The starting design was a 70-residue minibinder that laid two helices against the growth inhibitor PemK from the Parcubacteria group. Every structure and outcome here was computed, and no binding was measured.

Target sequence: MRKAVNVPNEQDFAMWNNQKINIHSHITRNFYKVREIRWCALGVNIRYEQNGKGGTHQRPVIIFRGFSKEVCWILPLTTSIKKNPYHKLIGVVEGKVSYVILSQIRLIDTKRLNTKIGIISEDMFNEIRKAIRDLI

Starting binder sequence: MFNIDDYDFTPEQLKAILGAAMREFVRTAEELARGDVSGEERRRMNRELDRLTDLILATLGKMERDYDQQ

Co-folded model of the target and the binder:
């Protein structure tokens, strides 16, 4: 039982650990704004299962709420279709029909934020806020 | 480690847990952002944010699984 089923393999952890060291050692941060869609270094994680994709350990995210220049809440995006209220259609991102995963809200260090992909409309962002509010 | 599946929460209880956890998270995060807490208190509050993150995700995960199984 000490071998965790469904955990990323040792190579995935090694690669992510190296990426974390690089992220941590940087002294600069990109400015961010709420509603931006960004590539985000989510990496491999043993606690939440919402990992970055592929060998780059990156996933597009929406910046949902800023707390400081260092810390924000994000919502990850997916192209996977799932008919439930926790997967909300947001439109086309990077040429693909995309959904936001409301059940995977996460606090991150903003050093994890990379290239800006775009910004979602105020109307769509208000729909996301309403969807989260309706879960409470 | 808290495991939400060890409990038989109703949908209403799960929503209450989620709402309370998110409100406490926001309160704590905003307090940290003001920057007037001691280093030890800052570490305690960061540990609290980690625990609240785990609770929020566990609660949302349970709510989603329960929905999918209807």
């Amino acid at each position: 039982m000490r071998k965790a089923v469904n955990v990323p393999n040792e190579q995935d952890f090694a690669m992510w650990n190296n990426q974390k060291i690089n992220i941590h050692s940087h002294i600069t941060r990109n400015f961010y704004k709420v509603r931006e869609i960004r590539w985000c270094a989510l990496g491999v994680n043993i606690r939440y299962e919402q990992n970055g994709k592929g060998g780059t350990h990156q996933r597009p995210v929406i910046i949902f709420r800023g707390f400081s220049k260092e810390v924000c809440w994000i919502l990850p995006l997916t192209t996977s279709i799932k008919k439930n209220p926790y997967h909300k259609l947001i439109g086309v991102v990077e040429g693909k029909v995309s959904y936001v995963i409301l059940s995977q809200i996460r606090l991150i260090d903003t050093k994890r934020l990379n290239t800006k992909i775009g910004i979602i409309s105020e109307d769509m962002f208000n729909e996301i806020r309403k969807a989260i509010r309706d879960l409470i | 480690m808290f495991n939400i599946d060890d409990y038989d929460f109703t949908p209403e209880q799960l929503k209450a847990i989620l709402g309370a956890a998110m409100r406490e998270f926001v309160r704590t995060a905003e307090e940290l952002a003001r920057g007037d807490v001691s280093g030890e208190e800052r570490r305690r509050m960061n540990r609290e944010l980690d625990r609240l993150t785990d609770l929020i995700l566990a609660t949302l995960g349970k709510m989603e699984r329960d929905y999918d199984q209807q």

Helix 1 of the binder covered a largely hydrophobic patch. Its M22, F25, V26 and A29 lay over the target's W73 and F67, with F25 also reaching target L107. Binder K15 and L18 rested on target I136 and L135, and binder E30 formed a salt bridge with target R65.

Helix 2 ran along the target's loops. Binder L57 and L60 met target Q104 and S103, while binder M63, E64, Y67 and D68 gathered around the target's K82 to H87 segment. Each variant was built on the incumbent, the best design so far, and compared with it. Mutations always refer to the binder.

## Variant 1: V26L and A29I

V26L with A29I was predicted to be strongly deleterious. In helix 1, V26 had sat against target R65, F67 and W73, and A29 against F67. The variant could not be placed on the target with confidence. Enlarging two side chains over the same aromatic ring may have crowded it, though neither mutation was tested alone.

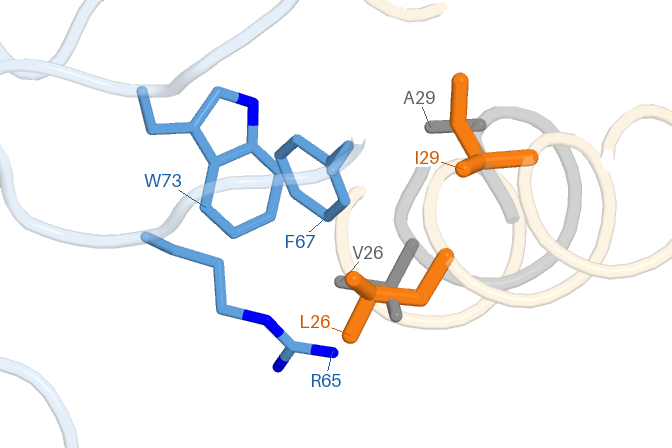
V26L and A29I near target R65, F67 and W73, with old side chains in gray, new ones in orange and target residues in blue. Each close-up shows one of several predicted models, with close polar atoms joined by dashes; some don't hold up in repeat predictions, and the text doesn't count them.

## Variant 2: V26I and L60I

The pairing of V26I and L60I underperformed badly in silico, yielding no reliable binding geometry. V26I added a carbon over the target's F67 and W73, while L60I moved a branch closer to the helix 2 backbone, where leucine had contacted target S103. Both kept their hydrophobic character, so shape was the likelier problem.

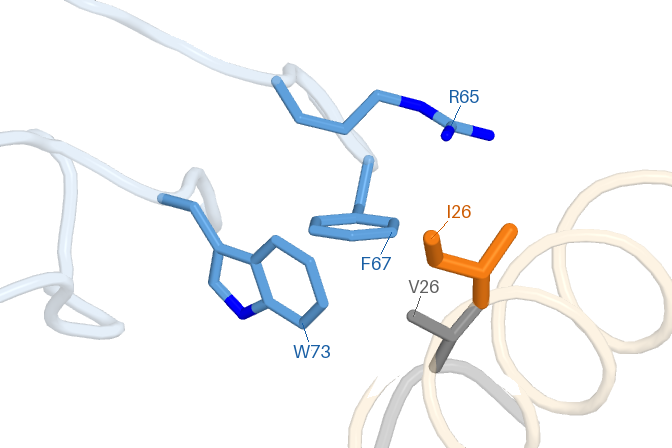
V26I beside target R65, F67 and W73.

## Variant 3: K15R and T53N

K15R plus T53N was computed to be favorable. In helix 1, K15 had simply leaned on target I136. Arginine kept that contact and hydrogen-bonded to the backbone of target D134, L135 and I136. In helix 2, T53 had only grazed target L107, whereas asparagine settled against it and hydrogen-bonded to its backbone.

Arginine's broad guanidinium group suits a cluster of carbonyls at a chain end, and asparagine's amide can pair with an exposed strand backbone. Either could have supplied the gain. Both mutations were carried forward in the new incumbent.

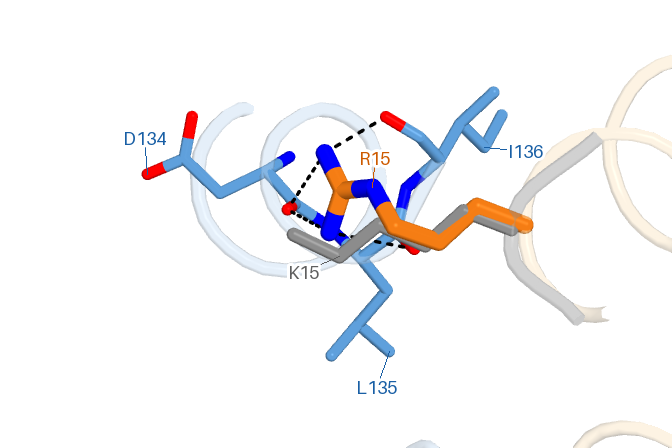
K15R with target D134, L135 and I136.

## Variant 4: M22L and V26A

Combining M22L and V26A in helix 1 was predicted to be deleterious. Leucine retained methionine's contacts with target W73 and I136, but alanine lost F67 and W73 and only brushed target R65. Binder L18 also came away from target L135. The two changes together probably fitted the hydrophobic patch less well, although their separate costs were unresolved.

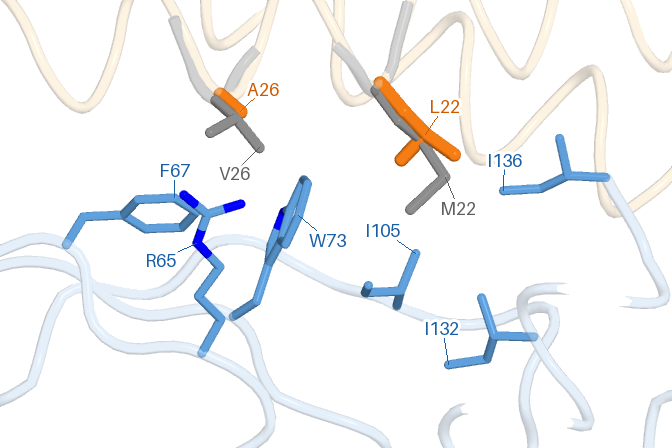
M22L and V26A among target R65, F67, W73, I105, I132 and I136.

## Variant 5: R65K and Y67E

R65K with Y67E, both in helix 2, was computed to be highly unfavorable. The binder's R65 had no persistent partner, and lysine picked up target Y48. Binder Y67 had lain against target N84 and P85, while glutamate shifted to P85 and Y86. Aromatic rings pack well on proline, so losing the ring was a plausible cost, but the contacts alone did not explain so large a drop.

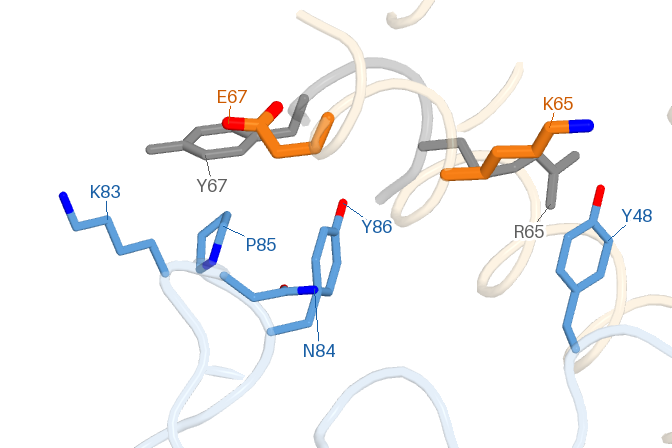
Y67E and R65K with target Y48, K83, N84, P85 and Y86.

## Variant 6: M22Q and E64L

M22Q and E64L together fell far short of the incumbent in silico, and their placement on the target was uncertain. M22Q put a polar amide where methionine had covered target W73 and I136. E64L removed a carboxylate that had hydrogen-bonded to target N84 and S103 and sat against Y86. Each change appeared to mismatch the polarity of its surroundings.

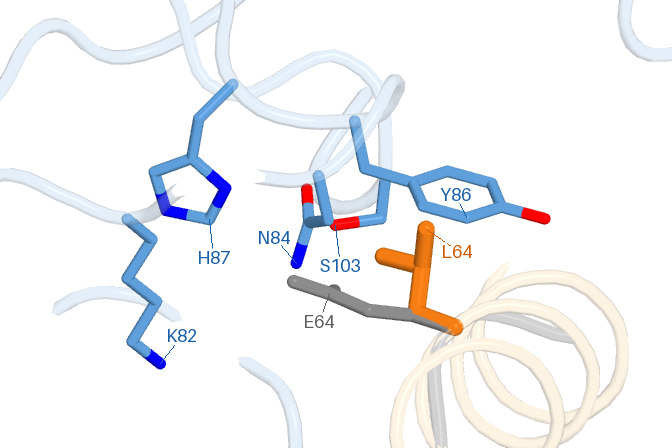
E64L near target K82, N84, Y86, H87 and S103, with the variant overlaid on the earlier design's pose.

## Variant 7: I56V and A58G

The helix 2 mutations I56V and A58G were computed to be unfavorable. I56 had lightly touched target W73 and I105, and valine kept only the faint contact with I105. Position 58 stayed clear of the target, while binder L49 gained a contact with target L107. These small shifts explained little, and glycine may instead have loosened the helix.

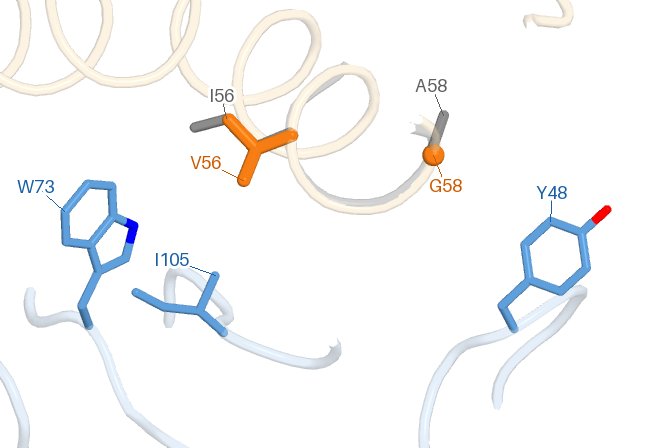
I56V and A58G with target Y48, W73 and I105.

## Variant 8: N53E and A58F

N53E with A58F underperformed in silico. Glutamate preserved asparagine's packing and backbone hydrogen bond with target L107 and added a salt bridge to target R106. Phenylalanine, like alanine, found no lasting partner. Binder E30 and L57 also gained contacts with target F67 and I105, respectively. The richer interface did not account for the decline, which might have reflected an unused hydrophobic ring or the cost of partly burying a charge.

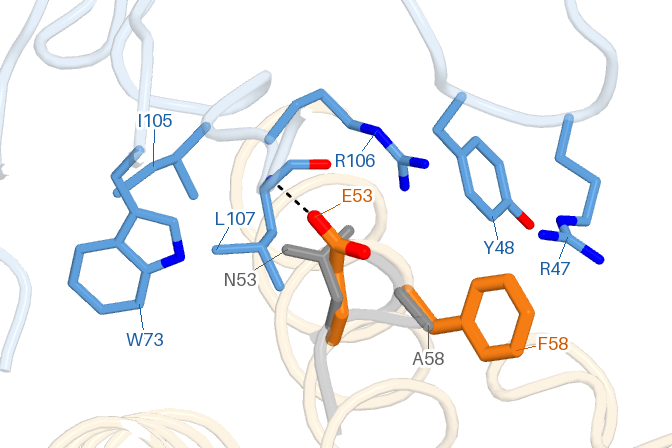
N53E and A58F with target R47, Y48, W73, I105, R106 and L107.

## Variant 9: A29P and E64Q

A29P plus E64Q was predicted to be severely deleterious, and no dependable complex emerged. Proline lacks a backbone NH and probably disturbed helix 1 where A29 had met target F67. Glutamine could in principle still hydrogen-bond to target N84 and S103, but it lacked the charge of E64. Its effect could not be separated from that of the proline.

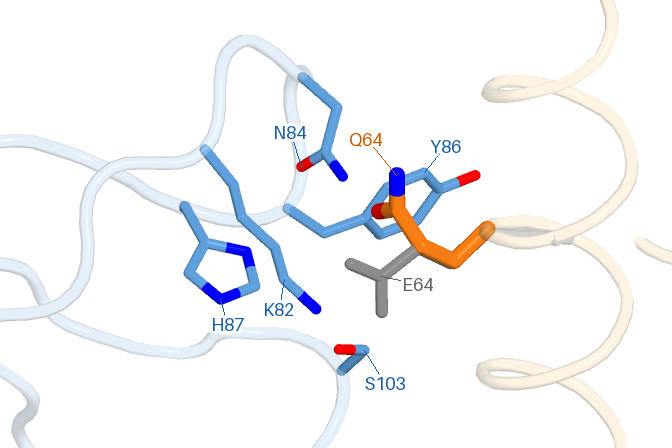
E64Q near target K82, N84, Y86, H87 and S103, with the variant superposed on the earlier design's pose.

## Variant 10: E30D and Y67D

E30D and Y67D were computed to be very unfavorable as a pair, leaving the binding mode undefined. E30D shortened the side chain that had paired with target R65, and Y67D removed the ring from target N84 and P85. Aspartate is also a poor helix former. This second acidic replacement of Y67 again suggested that the ring mattered, without isolating it.

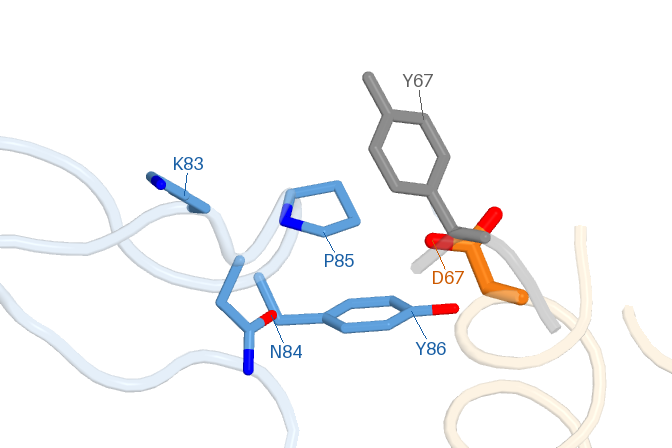
Y67D beside target K83, N84, P85 and Y86.

## Variant 11: M22A and E30D

M22A with E30D underperformed by a wide margin in silico. Aspartate still formed the salt bridge to target R65, but alanine gave up methionine's contacts with target W73 and I136. Binder L18 lost target L135 as well. Since the ion pair survived, a gap in the hydrophobic packing was the more evident explanation.

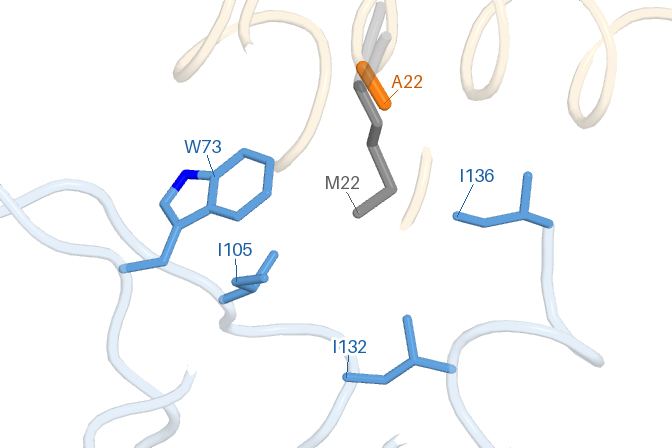
M22A with target W73, I105, I132 and I136.

## Variant 12: F25Q and M63R

F25Q with M63R was predicted to be beneficial. In helix 1, F25 had rested on target F67, W73 and L107. Glutamine kept L107 and hydrogen-bonded to W73, whose indole NH offers a polar partner within the hydrophobic patch. In helix 2, M63 had contacted target Y86, whereas arginine hydrogen-bonded to the backbone of target L135.

Elsewhere, binder L49 gained target L107, binder L18 and V26 lost target L135 and R65, respectively, and binder D54 came near the like-charged target E49. The new hydrogen bonds may have outweighed these costs, though neither mutation could be credited alone. The variant became the incumbent, carrying both forward.

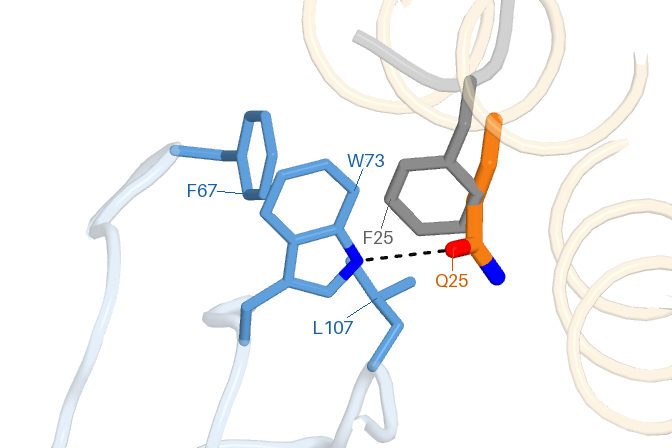
F25Q with target F67, W73 and L107.

## Variant 13: V26A and E48D

V26A with E48D was predicted to be neutral. Alanine maintained valine's contacts with target F67 and W73, and position 48 in helix 2 made no sustained contact as either acid. Unlike variant 4, this design retained M22 and carried Q25, so the tolerance for alanine may have depended on its neighbors. The incumbent stayed.

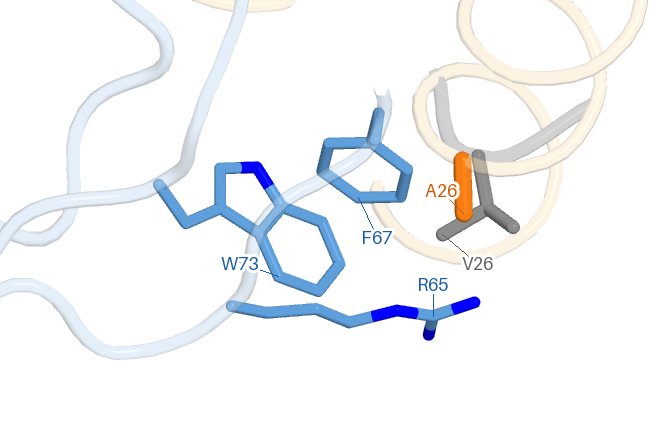
V26A near target R65, F67 and W73.

## Variant 14: T28I and E30L

In helix 1, T28I plus E30L was computed to be strongly unfavorable, with no trustworthy placement on the target. T28 had made no regular contact with the target, while E30 had paired with target R65. The variant removed that salt bridge and added hydrophobic side chains at both positions, but the earlier contacts could not show which change mattered.

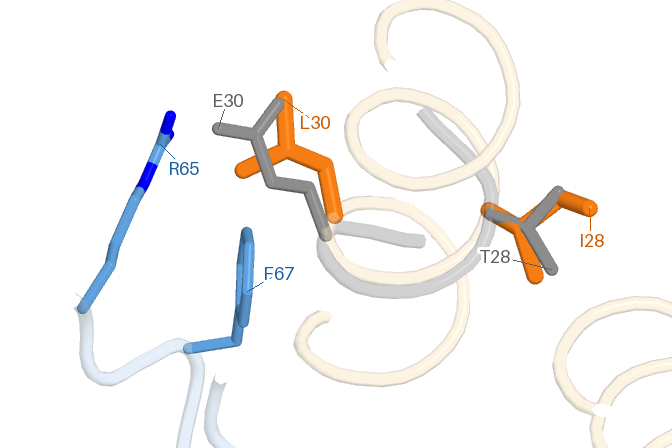
E30L and T28I near target R65 and F67, with the variant overlaid on the earlier design's pose.

## Variant 15: V26A and E30L

V26A with E30L performed on a par with the incumbent in silico and was not adopted. Alanine again contacted target F67 and W73, while leucine traded the salt bridge with target R65 for packing on F67. The ion pair was therefore dispensable in this setting. The decline in variant 14 may have come from T28I, or from leucine needing the room that V26A provided.

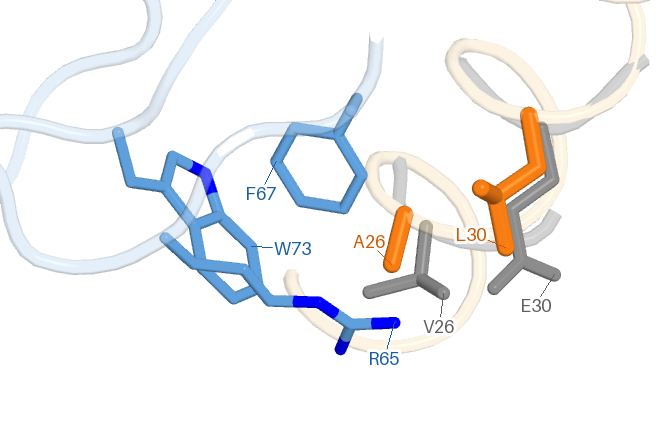
V26A and E30L with target R65, F67 and W73.

## Variant 16: E30D and R65P

E30D with R65P was predicted to be highly deleterious, and the complex could not be modelled with confidence. The binder's R65 had no stable target partner, but proline there probably disrupted helix 2 beside binder E64, Y67 and D68. Aspartate had been able to reach the target's R65 in variant 11, yet every variant containing E30D fared poorly, so a contribution from it remained possible.

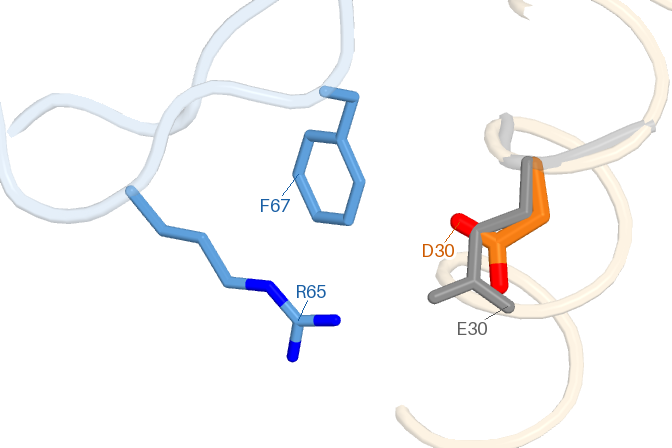
E30D near target R65 and F67, with the variant superposed on the earlier design's pose.

## The final design

The best design was variant 12, carrying K15R, F25Q, T53N and M63R. It far outperformed the starting design in silico, and its interface was predicted with confidence.

Final binder sequence: MFNIDDYDFTPEQLRAILGAAMREQVRTAEELARGDVSGEERRRMNRELDRLNDLILATLGKRERDYDQQ

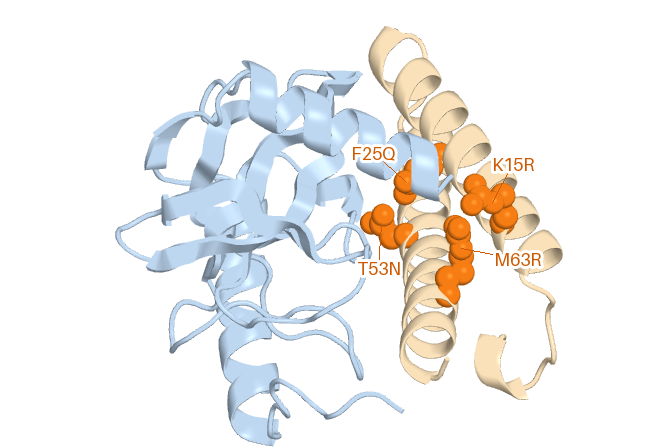
The whole final complex, with the target in pale blue, the binder in pale orange and side chains that differ from the start as orange spheres.

## What the target wanted from a binder

The predictions favored a closely fitted hydrophobic center with well-placed hydrogen bonds around it. That center used methionine at binder position 22 against target W73 and I136, valine or sometimes alanine at 26 over F67 and W73, and alanine at 29 on F67. Position 30 accepted glutamate facing target R65 or, alongside A26, leucine on F67.

The favored polar residues arrived in pairs of mutations, so their individual worth remained uncertain. Arginines at binder positions 15 and 63 engaged the backbone at the target's C-terminus, glutamine at 25 bonded to target W73, and asparagine at 53 bonded to the backbone of target L107. Further along helix 2, the best design retained L57 and L60 against target Q104 and S103, E64 bonded to target N84 and S103, and aromatic Y67 on target P85.

The predictions disfavored variants that enlarged positions 26 or 29, replaced M22 or E64, made position 67 acidic, shortened E30 to aspartate, or put proline or glycine into a helix. These warnings also came from paired mutations, and extra contacts, even a new salt bridge, did not guarantee a better predicted binder.